Student: This site on the serine protease inhibitor ecotin is all loops, with greasy side chains set among polar backbone groups. How does a helical minibinder cover the former while satisfying the latter?

The target is: MRKALTMTLVTAFSFATAACATAPVPDLNSVANYPVAQEGQSRHVIWLDTQQNEDLLKVEVVPGKQMLTDCNTRSLMGNFTAQDLQGWGYTYYQLGDVSGPISTLMACPDDTKIQAFVPVMGDNFTLPYNSKLPIVIYAPDDVEVRYRIWTGSKALKSAIQQ

The starting binder is: GLSREEALKEIEEQLEGIQRQLMEFVKEQKEKGKLTPESAKQFLSVFKHLMKDEIERFAREKRPDLYDEFLELGKRKVEEFSEELKEELKNQ

Co-folded model of the target and the binder:
């Protein structure tokens, strides 16, 4: 009977796919009194894990939409701005004027279409990594906010002279 | 296959198509009072991104041997678009 319970090795596999029980997500307004989203907008919150060497990390915010696409590359346009939460010294972000897409004009080999994430392009979407503060972004309801973490090397290398 | 002259004409027409899409958007934003030096920089960045992708794929599919010539054409289109943006900024 004990061997049959160890045969439930399935428990470890099926348990792991549930992504384990996680700690409750913090309440954003326990940090500061961030405004509620206006009608037509959603409030997105990124909670960053504490890491060693956070000075070597950056957060790239990638807003975008799921859209039906073909073989062409598409980009959305938008206006991503930082805002100060008055009296608190906290920053939040607004994404507005989302428009497009603008597309390449290749002839595609077939008529196949696929749902894909089309990003909003911009120069100011890379933010400092600070696990003590959430990143708070207001965007139109039809925008999904994704992000990635960039990691810098600890070691510096020398350039060659030529 | 495409001759050099045919290939250069075709890629130029494709890049001009991308340019037209962006200029229509630029003019729309200008009418809304939203054309600034900062937004113009974004439009230029988008143009460079899409143009580079078009050139790389067109060269790979049609004439890989002409890639450098397509890049030179693309650089001229970037300069043209940049001048168009400056003109639009100046006229508001």
């Amino acid at each position: 009977m004990r061997k049959a319970l160890t045969m439930t090795l399935v428990t470890a596999f099926s348990f792991a796919t549930a992504a384990c029980a996680t700690a409750p997500v913090p309440d954003l307004n326990s940090v500061a009194n961030y405004p509620v989203a206006q009608e037509g907008q959603s409030r997105h919150v990124i909670w960053l894990d504490t890491q060693q060497n956070e000075d070597l990390l950056k957060v790239e915010v990638v807003p975008g939409k799921q859209m039906l696409t073909d073989c062409n590359t598409r980009s959305l346009m938008g206006n991503f701005t930082a805002q100060d939460l008055q009296g608190w010294g906290y920053t939040y972000y607004q994404l507005g004027d989302v428009s497009g897409p603008i597309s390449t004009l290749m002839a595609c080999p077939d008529d196949t279409k696929i749902q894909a994430f089309v990003p909003v392009m911009g120069d100011n979407f890379t933010l400092p990594y600070n696990s003590k503060l959430p990143i708070v972004i207001y965007a139109p309801d039809d925008v999904e906010v994704r992000y990635r973490i960039w990691t810098g090397s600890k070691a510096l290398k020398s350039a060659i002279q030529q | 296959g495409l001759s050099r002259e045919e290939a250069l004409k075709e890629i130029e027409e494709q890049l001009e198509g991308i340019q037209r899409q962006l200029m229509e958007f630029v003019k729309e934003q200008k009418e809304k009072g939203k054309l600034t030096p900062e937004s113009a920089k974004q439009f230029l960045s988008v143009f460079k991104h899409l143009m580079k992708d078009e050139i790389e794929r067109f060269a790979r599919e049609k004439r890989p041997d002409l890639y450098d010539e397509f890049l030179e054409l693309g650089k001229r289109k970037v300069e043209e678009f940049s001048e168009e943006l400056k003109e639009e900024l100046k006229n508001q």

Tutor: We can compare variants with the parent sequence, meaning the best design so far. All structures and outcomes here are computed, and none has been checked by experiment. Residues we name from 71 upward are ecotin's, and lower numbers are the binder's.

Student: The binder's Q42 hydrogen-bonds to the backbone of ecotin's G78 and M121. What does Q42→Y do?

Tutor: Computed binding goes up, and this becomes the parent sequence. Tyrosine keeps both bonds and also lies against M77 and M121, so the added nonpolar contact probably explains the gain.

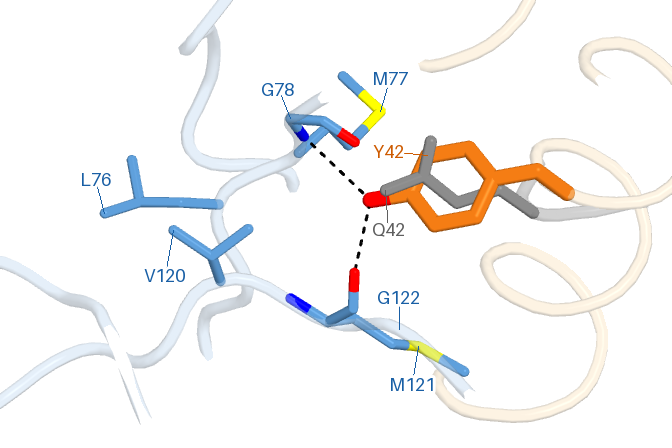
Q42→Y near M77, G78 and M121, with the old side chain gray, the new one orange and target residues blue. Each close-up shows one of several predicted models, with close polar atoms joined by dashes; the discussion ignores those that don't recur across predictions.

Student: Q14 only grazes ecotin's L105 and M106. What about Q14→E?

Tutor: Computed binding holds level, so Q14 stays. Glutamate rests against L105, and the binder's R57 gains a hydrogen bond to T73, without evident benefit.

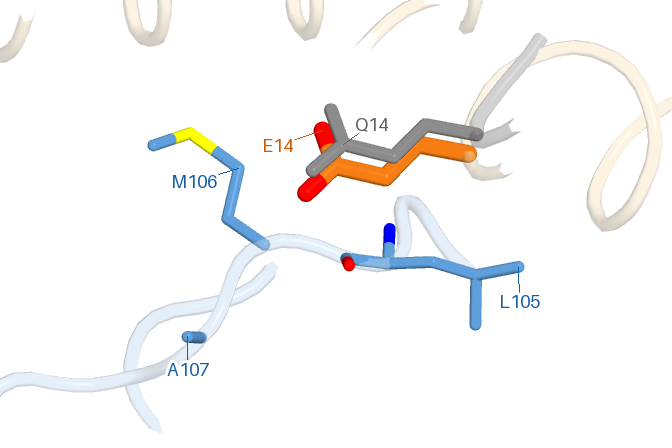
Q14→E beside the target's L105, M106 and A107.

Student: E54 lies against T104, L105 and M106, bonding to the backbone of the latter two. How does E54→Q fare?

Tutor: Computed binding goes up, and Q54 is carried forward. It keeps the packing and the L105 bond but loses the M106 bond. The contacts don't explain the gain, though a neutral amide may be easier to bury than a charge.

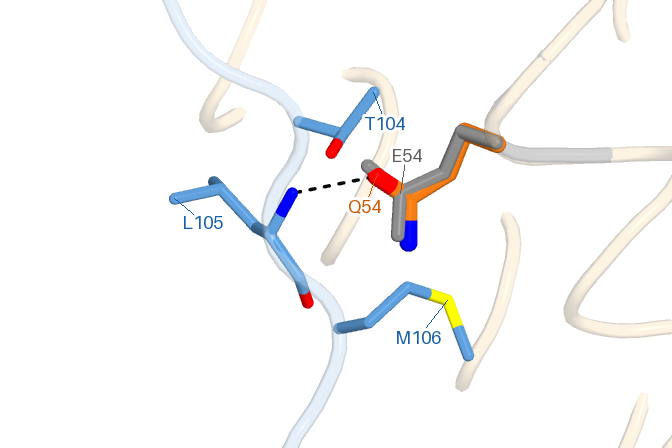
E54→Q with the target's T104, L105 and M106.

Student: K34 forms a salt bridge with ecotin's D97, and V46 touches M77 and M121. What happens with K34→D/V46→K?

Tutor: Computed binding goes down sharply, and the pair is dropped. D34 has no steady partner, although the binder's K32 now pairs with D97, and K46 puts a charge against the methionines. Either replacement could be responsible.

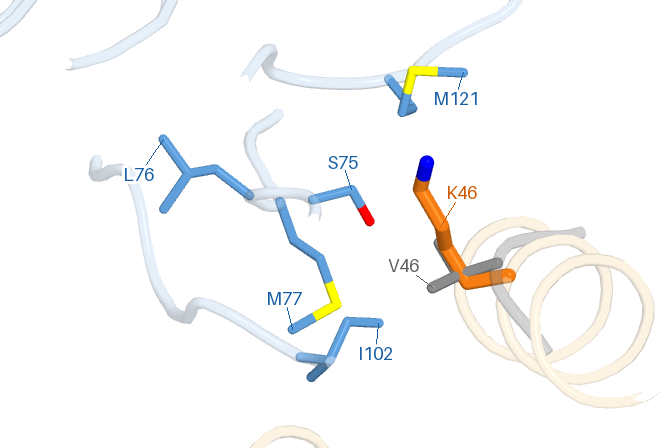
V46→K near the target's M77, I102 and M121.

Student: G17 hardly reaches L105, and E61 just brushes M106. And G17→F/E61→W?

Tutor: There is no real change in computed binding, so neither is kept. F17 meets L105 while the binder's I18 loses it, and W61 stays marginal. Contacts seem to be traded more than added.

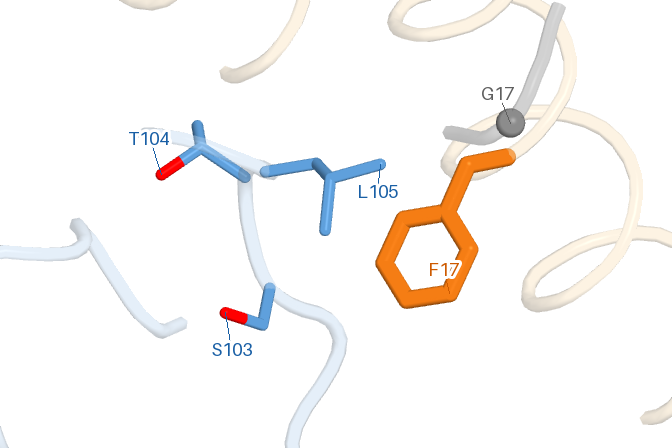
G17→F beside the target's S103, T104 and L105.

Student: Q54 holds the T104 to M106 stretch, while R57 bonds to the C71 backbone and leans on M106. What comes of Q54→L/R57→L?

Tutor: Computed binding goes down, and the parent sequence stands. Both leucines touch M106, but their side chains cannot make the backbone bonds. That loss may matter, though neighbouring contacts shift too.

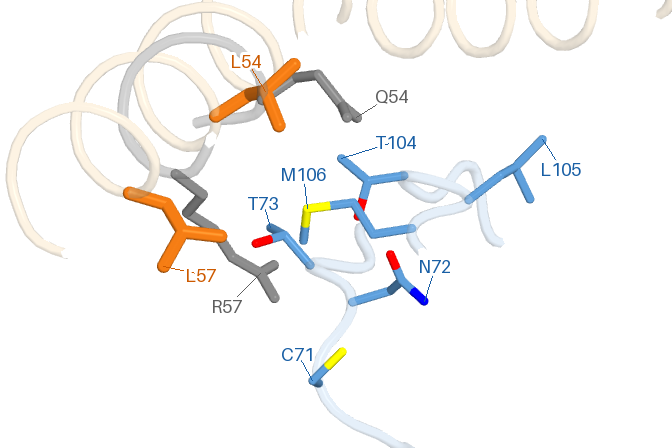
Q54→L/R57→L with the target's C71, T104, L105 and M106.

Student: L50 sits against T73, I102 and T104, and F58 skims M106. What about L50→E/F58→L?

Tutor: That sends computed binding down, so both are left behind. E50 instead touches R74 and hydrogen-bonds to S75, while L58 remains peripheral. Losing the nonpolar cover over I102 is a plausible cause, but it isn't isolated.

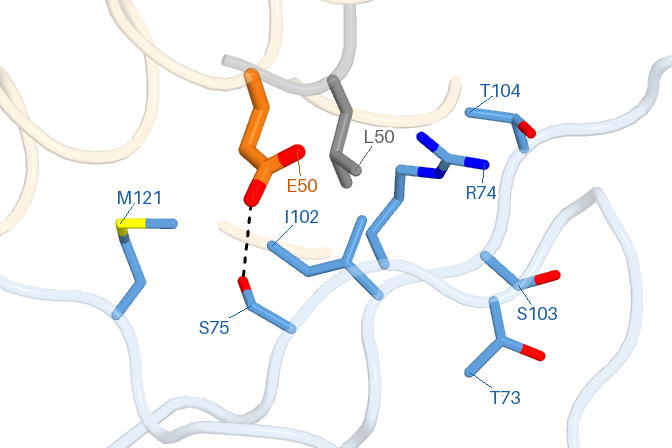
L50→E among the target's T73, R74, S75, I102 and T104.

Student: S45 makes only glancing contact with M121. Does S45→G matter?

Tutor: Computed binding is about the same, and serine stays. Glycine is just as marginal, which suggests this side chain contributes little.

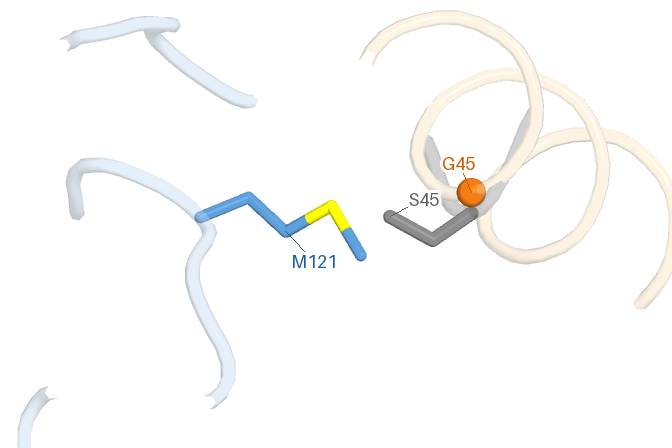
S45→G beside the target's M121.

Student: Take G17→Q/L50→A, with G17 at the fringe of L105, and L50 on T73, I102 and T104.

Tutor: Computed binding goes far down, and neither is retained. Q17 reaches L105, but A50 scarcely meets I102, and the binder's Q21 and D53 lose hydrogen bonds. Both variants that remove L50 suffer, which hints that its bulk matters, although each carries another replacement.

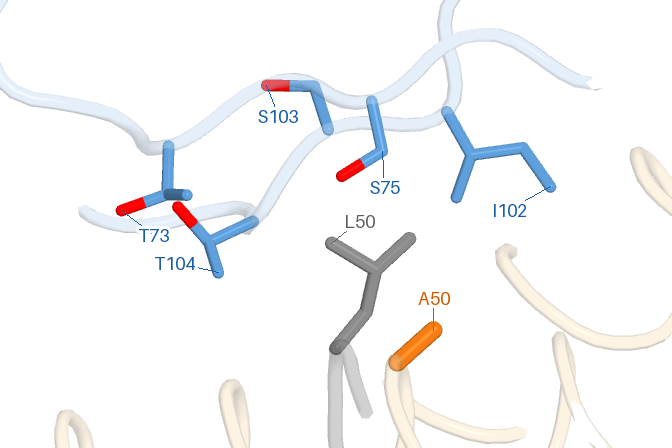
L50→A facing the target's T73, I102 and T104.

Student: L22 contacts M77 and I102, and F43 also meets M77. How about L22→Y/F43→T?

Tutor: Computed binding goes down steeply, so the parent sequence is unchanged. Y22 keeps I102 but loses M77, which T43 still touches. Together, these more polar side chains probably fit less well around the methionine.

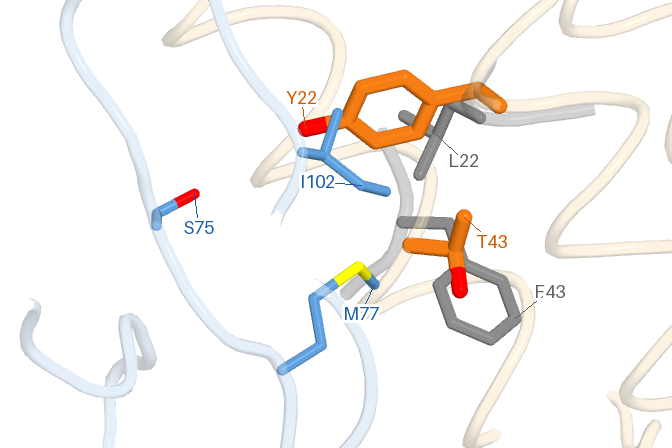
L22→Y/F43→T around the target's S75, M77 and I102.

Student: F25 rests on M77 and S99, and H49 on M121. What follows from F25→V/H49→F?

Tutor: Computed binding goes up, and both join the parent sequence. V25 keeps only M77, while F49 spans T73 and M121. A greasier ring at 49 may help, as may less bulk at 25, but the pair shares the credit.

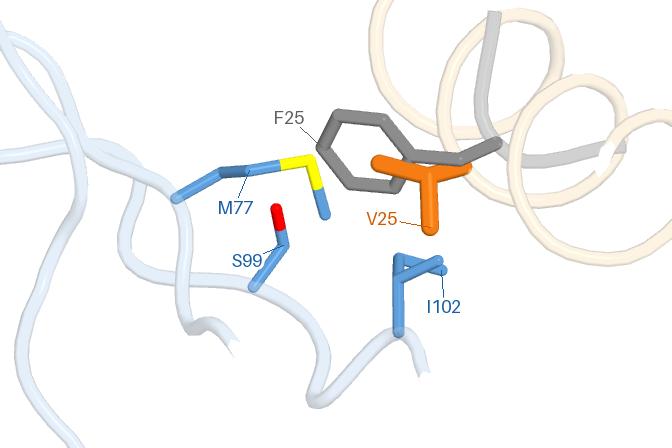
F25→V near the target's M77, S99 and I102.

Student: With V25 now touching M77, what does V25→Y give?

Tutor: Computed binding goes down, so valine remains. Tyrosine adds hydrogen bonds to S99 and the D97 backbone, yet the binder's F43 loses M77. A large ring here may disturb its neighbour's packing.

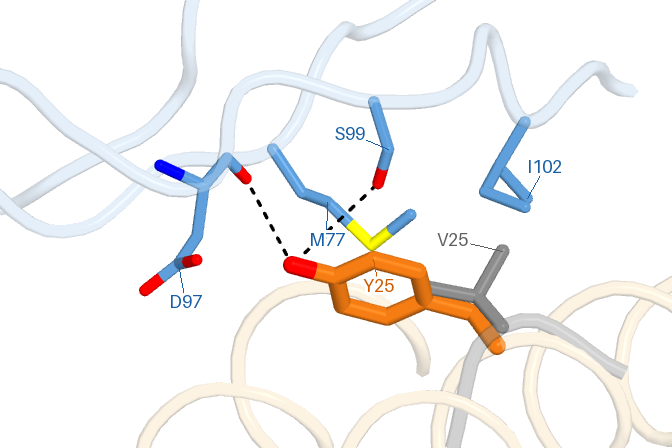
V25→Y with the target's M77, D97 and S99.

Student: Q54 still lies along T104 to M106 and bonds to the L105 backbone. And Q54→N?

Tutor: Computed binding hardly moves, and glutamine stays. The shorter amide loses L105, bond included, while the binder's Q14 picks up L105 and M106. That bond appears dispensable, at least when other contacts adjust.

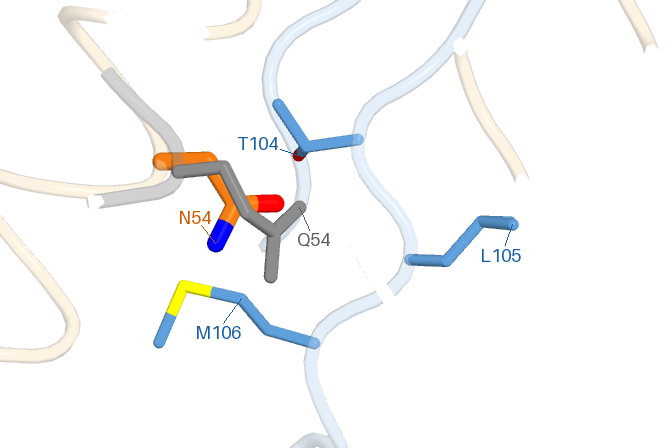
Q54→N alongside the target's T104, L105 and M106.

Student: V46 nestles against M77 and M121. What about V46→F?

Tutor: Down goes computed binding, and V46 is retained. The ring additionally reaches S75, L76 and I102, so the contacts alone don't explain it. Perhaps it crowds a space that suits valine.

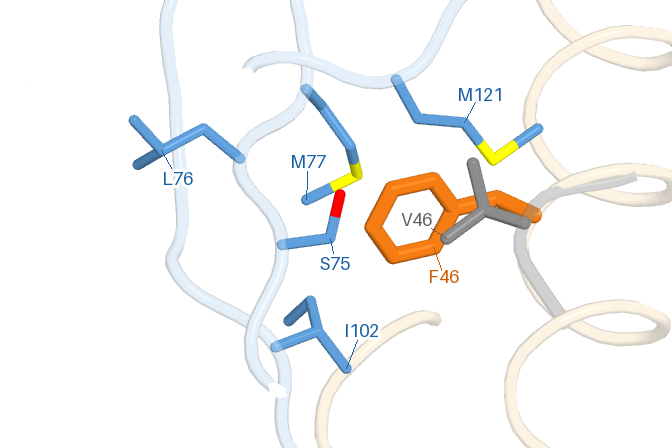
V46→F among the target's S75, L76, M77, I102 and M121.

Student: I18 lies against T104 and L105. How does I18→K do?

Tutor: Computed binding goes down a long way, and isoleucine stays. This binder cannot be placed reliably, so its contacts are unknown. Burying a charge beside L105 would plausibly be costly.

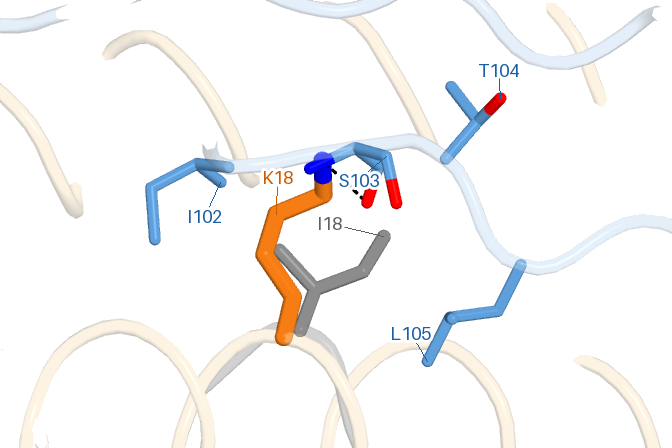
I18→K with the target's I102, T104 and L105.

Student: R57 bonds to the C71 backbone and touches M106. What happens with R57→W?

Tutor: Computed binding stays level, so arginine is kept. Tryptophan gives up the bond and lies on M106 and A107, and that packing may compensate.

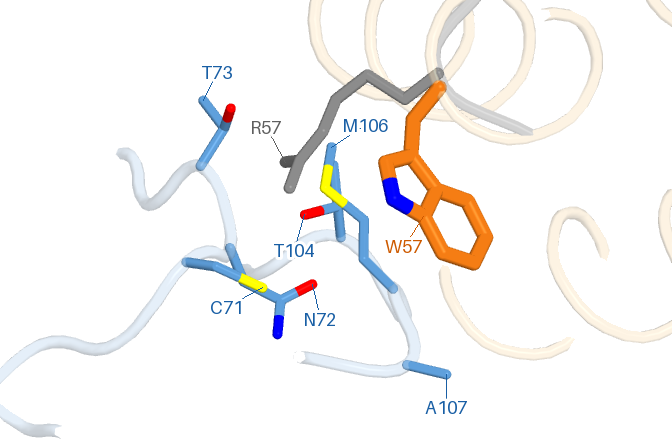
R57→W near the target's C71, M106 and A107.

Student: Back to V25 and its contact with M77: what about V25→E?

Tutor: It leaves computed binding essentially unchanged and isn't adopted. Glutamate keeps M77 and hydrogen-bonds to S99. Its flexible chain may fit where tyrosine's ring does not.

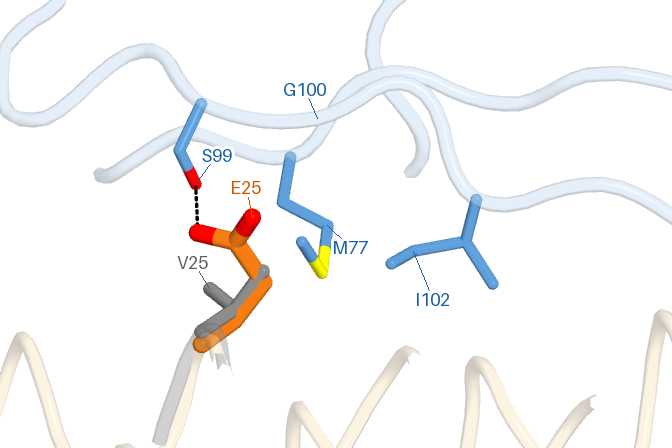
V25→E beside the target's M77, S99 and G100.

Student: Q21 touches I102 and bonds to the S103 backbone. What does Q21→F do?

Tutor: Computed binding goes down, and Q21 stays. Phenylalanine keeps I102 but loses the bond, and the binder's I18 and L50 lose T104. Glutamine probably suits this spot by serving both a greasy side chain and a polar backbone.

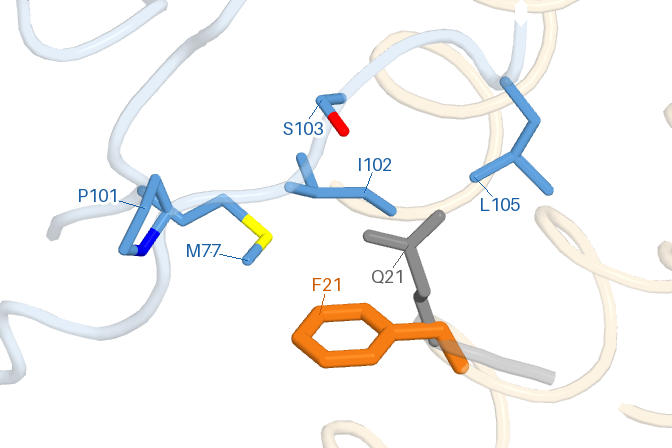
Q21→F near the target's P101, I102 and S103.

Student: Which design comes out best overall?

Tutor: The one carrying F25→V/Q42→Y/H49→F/E54→Q. Its computed binding is far above the start's, and its interface is confidently predicted.

Its sequence is: GLSREEALKEIEEQLEGIQRQLMEVVKEQKEKGKLTPESAKYFLSVFKFLMKDQIERFAREKRPDLYDEFLELGKRKVEEFSEELKEELKNQ

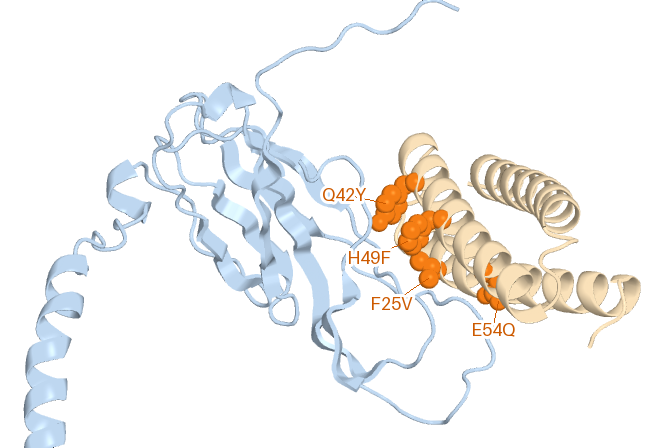
The whole final complex, with the target pale blue, the binder pale orange and side chains that differ from the start as orange spheres.

Student: So what does this target want from a binder?

Tutor: The predictions favor a fitted nonpolar core: I18 on ecotin's T104 and L105, L50 on I102 and T104, and L22, F43 and a small V46 around M77. The evidence for 22, 43 and 50 comes only from paired replacements, as does that for F49 on M121.

Beside ecotin's backbone, they favor neutral side chains that both pack and hydrogen-bond: tyrosine at 42, glutamine at 21 and glutamine at 54, where asparagine does about as well. Position 25 accepts valine or glutamate, and 57 arginine or tryptophan.

They disfavor lysine at 18, phenylalanine at 21 or 46, tyrosine at 25 and, less certainly, a charge at 46 or 50 or a much smaller side chain at 50. Extra contacts alone do not ensure higher predicted binding.